Mutating a nanobody against a pentatricopeptide repeat protein

The target is a pentatricopeptide repeat-containing protein from Mesangiospermae.

Target sequence: MKEARIALNGYTYNGLIYFLVKSGFDGETMEVYNAMAADGVVPTVRTYSMLMLTFGKRRDTETVVGLLGEMDARGVRPNVYSYTICIRVLGQAGRLEEAYRILCKMKEEGCKPDVVTNTVLIQILCDADQLDDAKDVFWKMKASDQKPDRVTYTTLLDKCGNDGDSRSVSEI

Starting nanobody, numbered sequentially along the chain: QVQLVESGGGLVQVGGSLRLSCVVSGSTFSNGSVGWYRQAPGKRREMVADINLFGIKFYAGSVKGRFTISRDNAKKTSYLQMNNVKPEDTGVYYCRLTGFSSYWGQGTQVTVSS

Computed backbone of the complex, before any changes:
């Protein structure tokens, strides 16, 4: 009964955090999170991802990276969504080398980058003026079952055109 | 270069108290979780307490109510206050910083004697 009660409390806490995060009640979210900790209940991967999304929208790069570390400390494995949020936020902050290290960690953990992850990579690489690397990601997407979307094509074509790379424009 | 240095270990009598410190250098301490782990002879290293970047505290069931973790971000230091210690609290206590990467200290010995 004690273990069943702890599991039920965990289910309730995670559901409440999910609702509060989706509703924008950040202060209440943190109060519930503190109560979870006091009861020895660990957030789910979904709950951590929602927290990371919240702080990512605020451009709080350090908190997002810190939450990834907290997942490790709690024994909660990140999923593709979690890693992609970190990559996006690091790239938006101009911290491209750290974004690459997250991508490497993602692959090492057996978490395969999906279309969304690769689209984010192409965007941050283009924004960082790393056109050759962005093209490499694009062609690897085309070589797999991952189909680039129209925004991805437009982003690459605009960057190639601005750089005067007519050869790449023709191939895309 | 990230370094973690534990201090404050030693010999303590059953029912006594001890305060451990972990000083961190070479990192942005405030955006990571700081944890205390212990390893008794012949046993696996286990989490004792952890304090996350928001100041939220987590405890192993075996130490809840007896140990208190805290952090001082200005000093890049974590503290573990160990009260009412028991013989099973004997072991090497390690500090861990988790964030982008995970870092460990060298450990400090705590020995609880009757």
């Amino acid at each position: 009964m004690k273990e069943a009660r702890i599991a039920l409390n965990g289910y309730t806490y995670n559901g409440l955090i999910y609702f509060l995060v989706k509703s924008g009640f950040d202060g209440e979210t943190m109060e519930v999170y503190n109560a979870m900790a006091a009861d020895g209940v660990v957030p789910t991967v979904r709950t951590y991802s929602m927290l990371m999304l919240t702080f990512g929208k605020r451009r709080d790069t350090e908190t997002v990276v810190g939450l990834l570390g907290e997942m490790d400390a709690r024994g909660v494995r990140p999923n593709v969504y979690s890693y992609t949020i970190c990559i996006r936020v690091l790239g938006q902050a101009g911290r491209l080398e750290e974004a690459y290290r997250i991508l490497c960690k993602m692959k090492e953990e057996g978490c395969k980058p999906d279309v969304v992850t690769n689209t984010v990579l192409i965007q941050i690489l283009c924004d960082a003026d790393q056109l050759d690397d962005a093209k490499d990601v694009f062609w690897k997407m085309k070589a797999s079952d991952q189909k680039p979307d129209r925004v991805t094509y437009t982003t690459l074509l605009d960057k190639c055109g601005n750089d005067g790379d007519s050869r790449s424009v023709s191939e895309i | 270069q990230v370094q973690l240095v534990e201090s404050g270990g030693g010999l303590v009598q059953v029912g006594g108290s001890l305060r451990l410190s972990c000083v961190v250098s070479g990192s942005t301490f405030s955006n990571g979780s700081v944890g205390w782990y212990r390893q008794a002879p012949g046993k696996r290293r286990e989490m004792v307490a952890d304090i996350n970047l928001f100041g939220i505290k987590f405890y192993a069931g075996s130490v809840k109510g007896r140990f208190t973790i805290s952090r001082d971000n200005a000093k890049k230091t974590s503290y573990l206050q160990m009260n009412n210690v028991k013989p099973e609290d004997t072991g090497v206590y390690y500090c861990r910083l988790t964030g982008f990467s995970s870092y460990w200290g060298q450990g400090t010995q705590v020995t609880v004697s009757s």

Every structure and binding effect described here is computed, not measured.

The first mutant combines F58L and R96Y. The binder's F58, in CDR2, rests against target A37 and R74, while R96, in CDR3, forms a salt bridge with target D72. If the binder is mutated this way, it is predicted to bind far less strongly. The model cannot place it reliably on the target. An aromatic ring and a charge pair disappear together, so neither loss can be singled out.

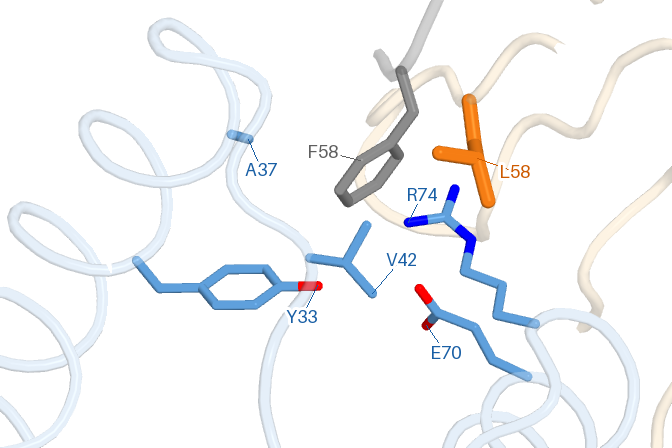
F58L near target A37 and R74, with the old side chain in gray, the new in orange and target residues in blue, as in all close-ups. Each close-up shows one of several predicted models, with close polar atoms joined by dashes; only those that persist from model to model count as bonds in the text.

F100P alters a CDR3 residue that lies against target V65, E98, R101 and I102. In this model, the mutation appears to leave the binder no better or worse at binding. Proline reaches only V65, which suggests that the ring's wider contacts add little. The starting design remains the running best.

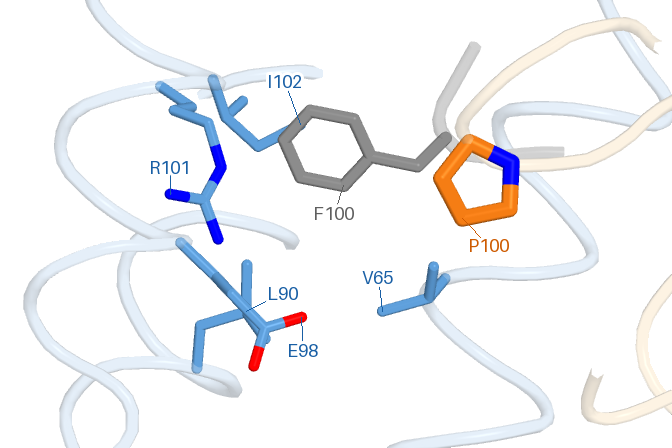
F100P with target V65, E98, R101 and I102.

N31I replaces a CDR1 asparagine that touches target E62. This mutant is predicted to engage the target less strongly than the running best, and its position is uncertain. A branched hydrocarbon that cannot hydrogen-bond is plausibly a poor neighbour for a carboxylate.

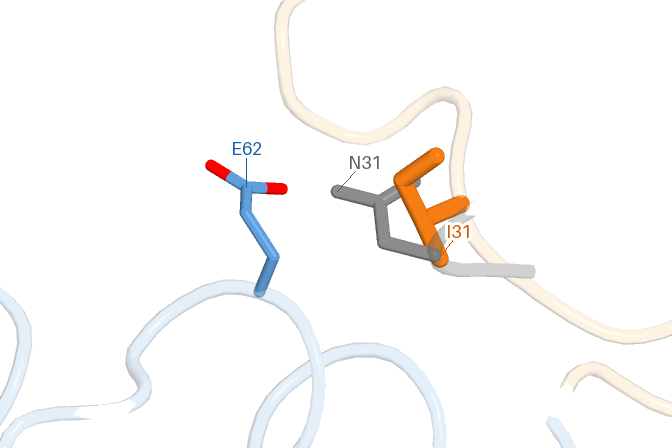
N31I beside target E62.

Next, N31Y is paired with N52T. The binder's N31 touches target E62, and N52, in CDR2, hydrogen-bonds to target E70. Predicted binding is far worse than that of the running best, with no dependable bound structure. Threonine may be too short to reach E70, or tyrosine too bulky at 31; the pair does not tell us which.

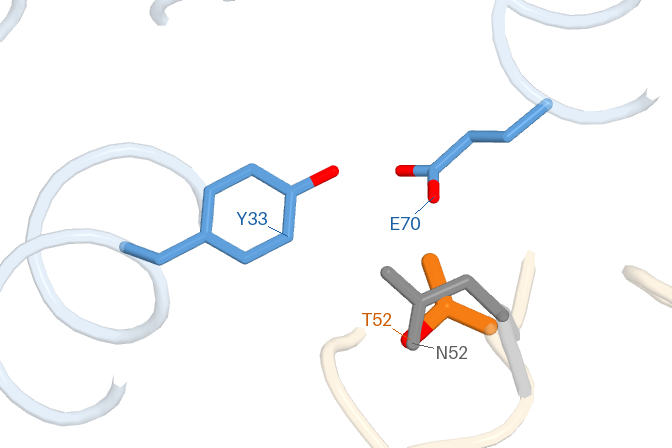
N52T, overlaid on the earlier design's pose, with target Y33 and E70.

L53Q changes a CDR2 leucine that sits against target T63 and G66. With this mutation, the binder is expected to bind more strongly. Glutamine gives up G66 but stays against T63 and hydrogen-bonds to its backbone. The likely lesson is that this spot rewards a side chain able to pair with an exposed backbone group, which leucine cannot do. L53Q joins the running best.

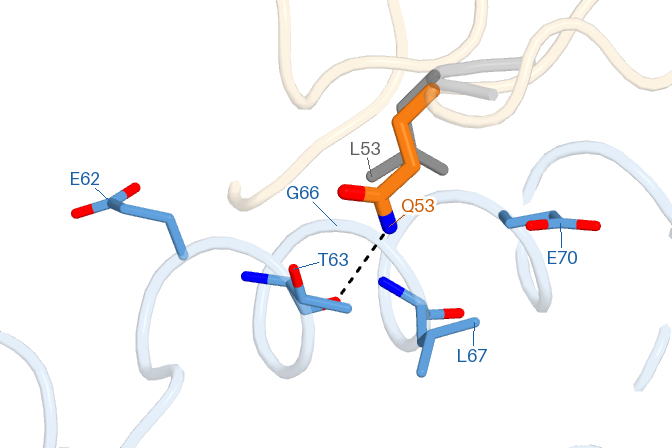
L53Q with target T63, G66 and their neighbours.

F58D puts a small acid in place of the binder ring that contacts target A37 and R74. In this model, it leaves the binder far worse at binding. No reliable complex emerges. One might expect aspartate to pair with R74, but a ring can cover both alanine's methyl group and arginine's long side chain, and that broad packing probably matters more.

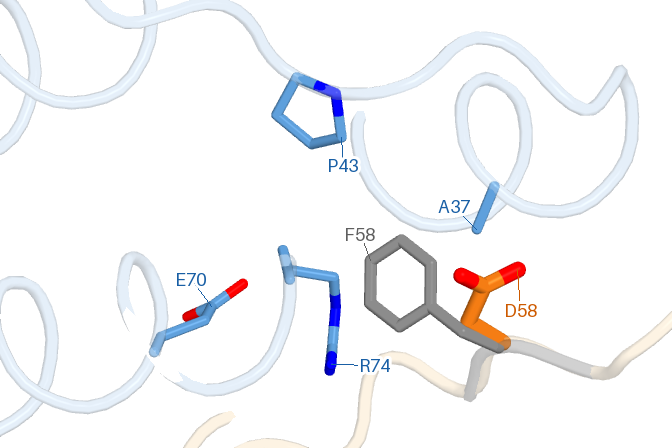
F58D, overlaid on the earlier design's pose, with target A37, E70 and R74.

The next mutant carries N31H, at the contact with target E62, and F58E, at the contact with target A37 and R74. It engages the target far less strongly than the running best in the prediction, and finds no clear position. Given the result for aspartate, the acid at 58 is the likelier cause, though histidine's effect cannot be separated here.

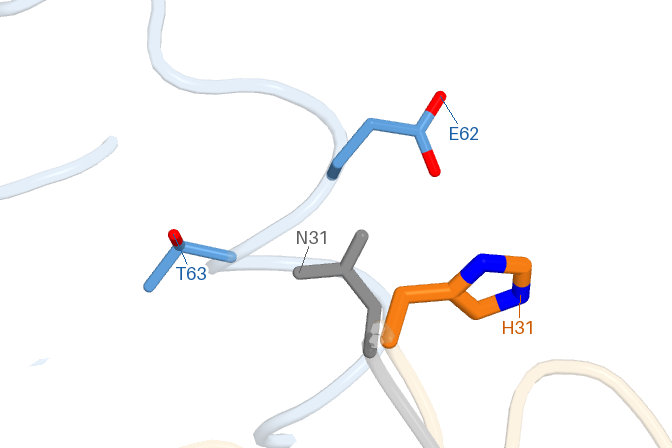
N31H, overlaid on the earlier design's pose, with target E62 and T63.

N31Y now comes with T98N. The binder's N31 lies by target E62, and T98, in CDR3, sits against target G69 and D72. Modelled binding is far worse than that of the running best, and the arrangement of the complex is unresolved. Glycine lets a partner come close to the helix, where compact threonine may fit better than asparagine. However, both mutants containing N31Y have fared badly, so tyrosine could equally be responsible.

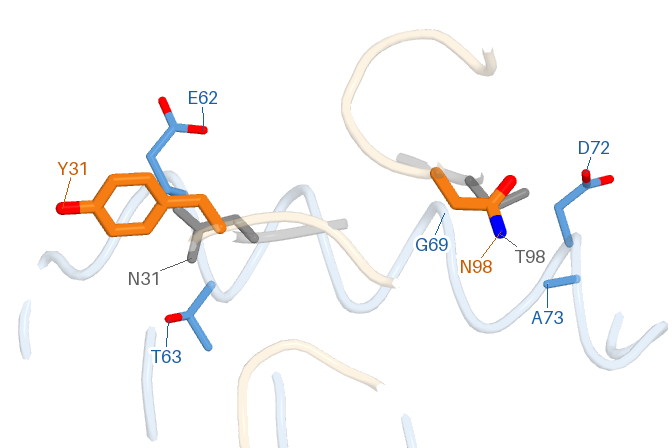
T98N and N31Y with target E62, T63, G69, D72 and A73.

T28N and F100L come next. The binder's T28, in CDR1, has no consistent target contact, while F100 touches target V65, E98, R101 and I102. If both mutations are made, the binder is predicted to bind more strongly. N28 gains a hydrogen bond to target E62, and L100 keeps V65, E98 and I102 while releasing R101. The new bond is a plausible source of the gain, and leucine suits the hydrophobic valine and isoleucine, but neither mutation is tested alone. Both enter the running best.

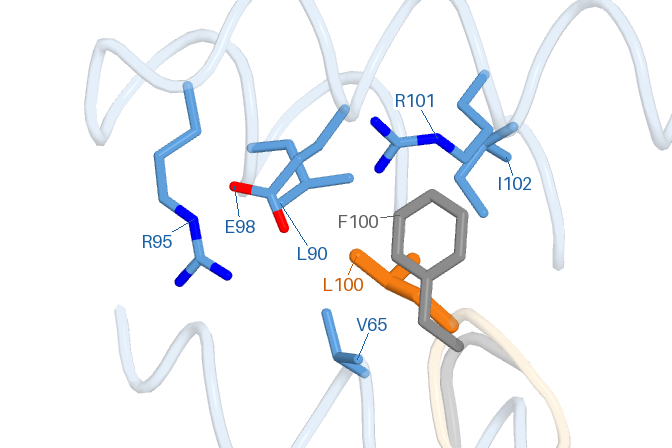
F100L with target V65, E98, R101 and I102.

I56W enlarges a CDR2 residue that nestles against target Y33 and N34. In this model, the binder appears to become far worse at binding. Tryptophan keeps both contacts and adds target A37 and P43, yet the binder's F54 loses target L67. The bulky ring probably shifts the loop and unseats its neighbour, so touching more residues need not mean fitting better.

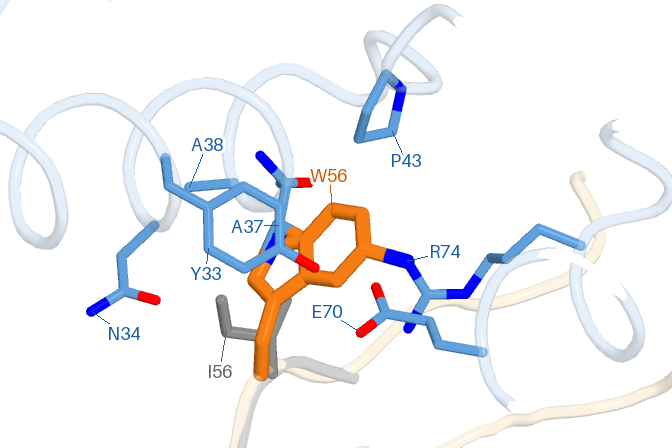
I56W with target Y33, N34, A37 and P43.

N31H is next combined with S33T, both in CDR1. The binder's N31 contacts target E62, and its S33 only grazes target E70 and A73. This mutant is predicted to engage the target more strongly than the running best. H31 spans E62 and T63, and T33 settles against A73. Elsewhere, the binder's F58 gains target V42 while F54 loses target Y33. Histidine offers a wider surface that is still polar, and threonine's extra methyl may fill a small gap, but the credit cannot be divided. Both mutations are carried forward.

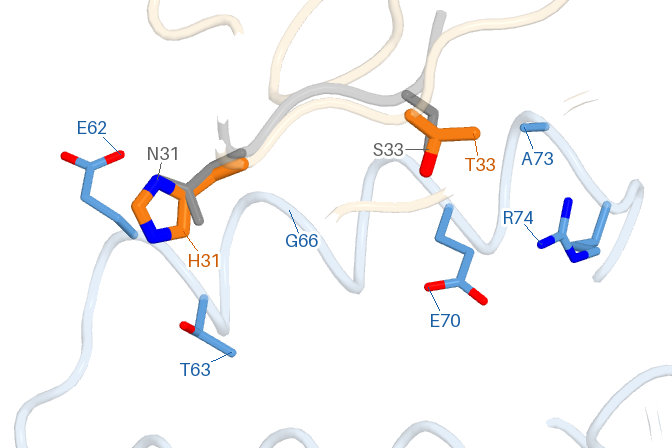
N31H and S33T with target E62, T63, E70 and A73.

K57I changes a CDR2 lysine that scarcely reaches target A37. Predicted binding is on par with that of the running best. Isoleucine makes equally little contact, so charge and shape probably matter little at this peripheral position. The lysine stays.

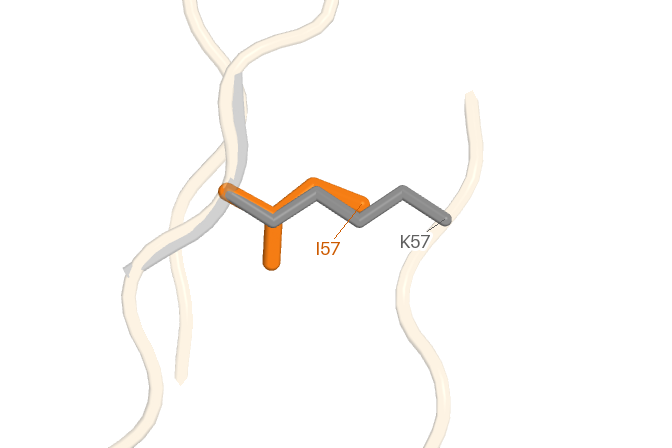
K57I, with no target residue close enough to be drawn.

R96N and S102Y both alter CDR3 near target D72, which forms a salt bridge with R96 and is only brushed by S102. With these mutations, the binder is expected to bind far less strongly. N96 makes no lasting contact, and Y102 presses against D72. The binder's T33 also loses target A73, and T98 loses a hydrogen bond to the backbone of target G69. These losses suggest that the loops have been displaced, perhaps by the larger tyrosine.

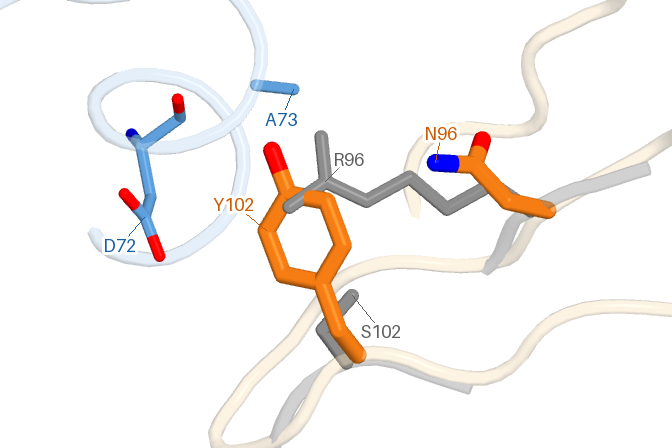
R96N and S102Y with target D72 and A73.

R96H changes only the binder arginine that pairs with target D72. In this model, it appears to leave binding about the same. Histidine has no stable target contact, so the salt bridge seems dispensable, perhaps because water competes well for exposed charges. Loss of that bridge alone is therefore unlikely to explain the two earlier mutants involving position 96. The running best keeps R96.

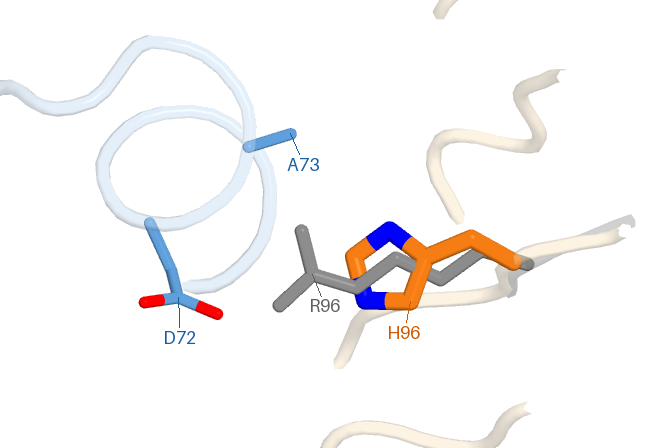
R96H with target D72 and A73.

G32S is paired with F58Y. The binder's G32, in CDR1, has no regular target contact, and F58 now lies against target A37, G40, V42 and R74. The mutant is predicted to engage the target about as strongly as the running best. S32 stays out of contact. Y58 retains A37, V42 and R74 and trades G40 for V41, hydrogen-bonding to its backbone. Keeping the ring probably preserves the essential packing, while the added bond brings no evident net gain. Neither mutation is kept.

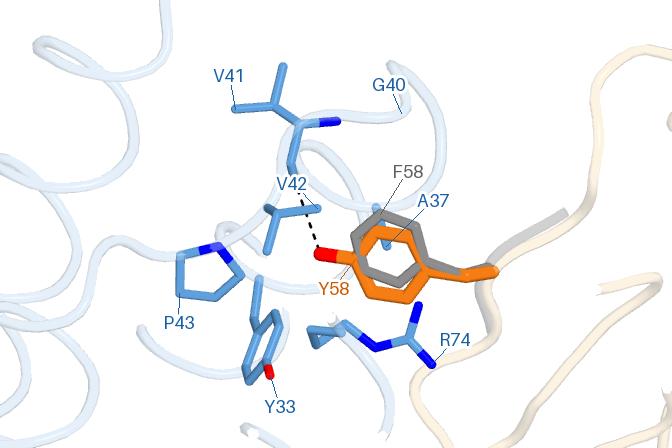
F58Y with target A37, G40, V41, V42 and R74.

H31T and F58E replace the binder histidine against target E62 and T63 and the ring against target A37, G40, V42 and R74. Computed binding is far worse than that of the running best, with no trustworthy placement on the target. This agrees with every other mutant lacking a ring at 58, although threonine at 31 may contribute too.

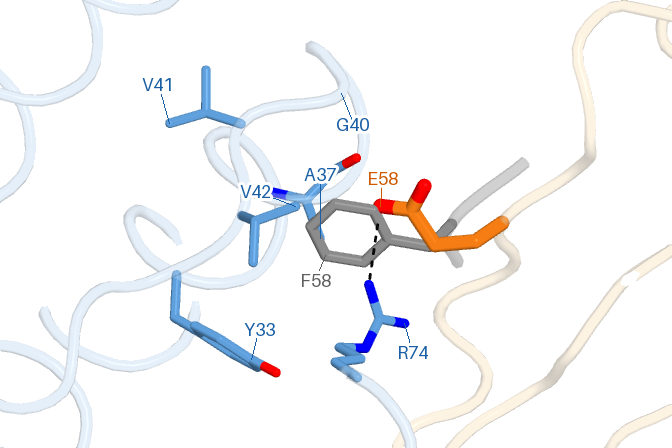
F58E with target A37, G40, V42 and R74.

The best design overall carries T28N, N31H, S33T, L53Q and F100L. It is predicted to bind far better than the starting nanobody, and its interface is modelled with confidence.

Final sequence: QVQLVESGGGLVQVGGSLRLSCVVSGSNFSHGTVGWYRQAPGKRREMVADINQFGIKFYAGSVKGRFTISRDNAKKTSYLQMNNVKPEDTGVYYCRLTGLSSYWGQGTQVTVSS

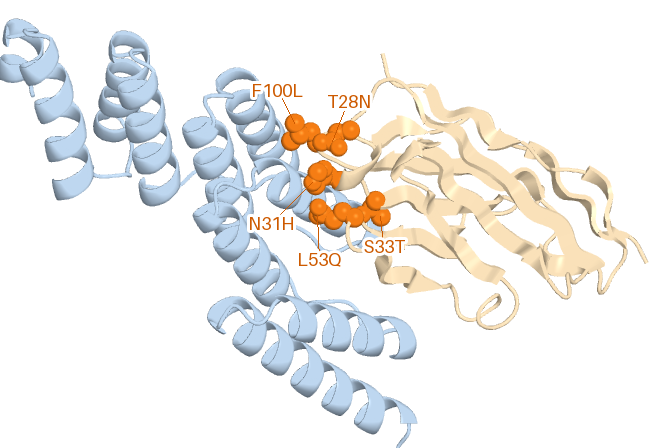
The whole final complex, with the target in pale blue, the binder in pale orange and side chains that differ from the start as orange spheres.

The predictions favor a binder anchored by CDR2. Position 58 wants an aromatic ring, phenylalanine or tyrosine, over target A37, V42 and R74. Position 56 suits a moderate hydrophobic side chain against target Y33 and N34, leaving the binder's F54 seated among target M30, F55, T63 and L67. Position 53 prefers glutamine, bonded to the backbone of target T63. The best design also retains the binder's D50 salt bridge to target R74, the N52 hydrogen bond to target E70 and the K64 bond to the backbone of target A38, though none is tested alone.

Around this core, the predictions favor polar asparagine at 28 and histidine at 31 facing target E62, compact threonines at 33 and 98 against target A73 and G69, and leucine at 100 against target V65 and I102, with the caveat that this evidence comes largely from paired mutations. Position 57 tolerates isoleucine, 96 histidine and 100 proline. The changes to avoid are an acid at 58, tryptophan at 56 and isoleucine at 31. Leucine at 58 and tyrosine at 31 or 102 are also suspect, having appeared only in double mutants with much weaker predicted binding.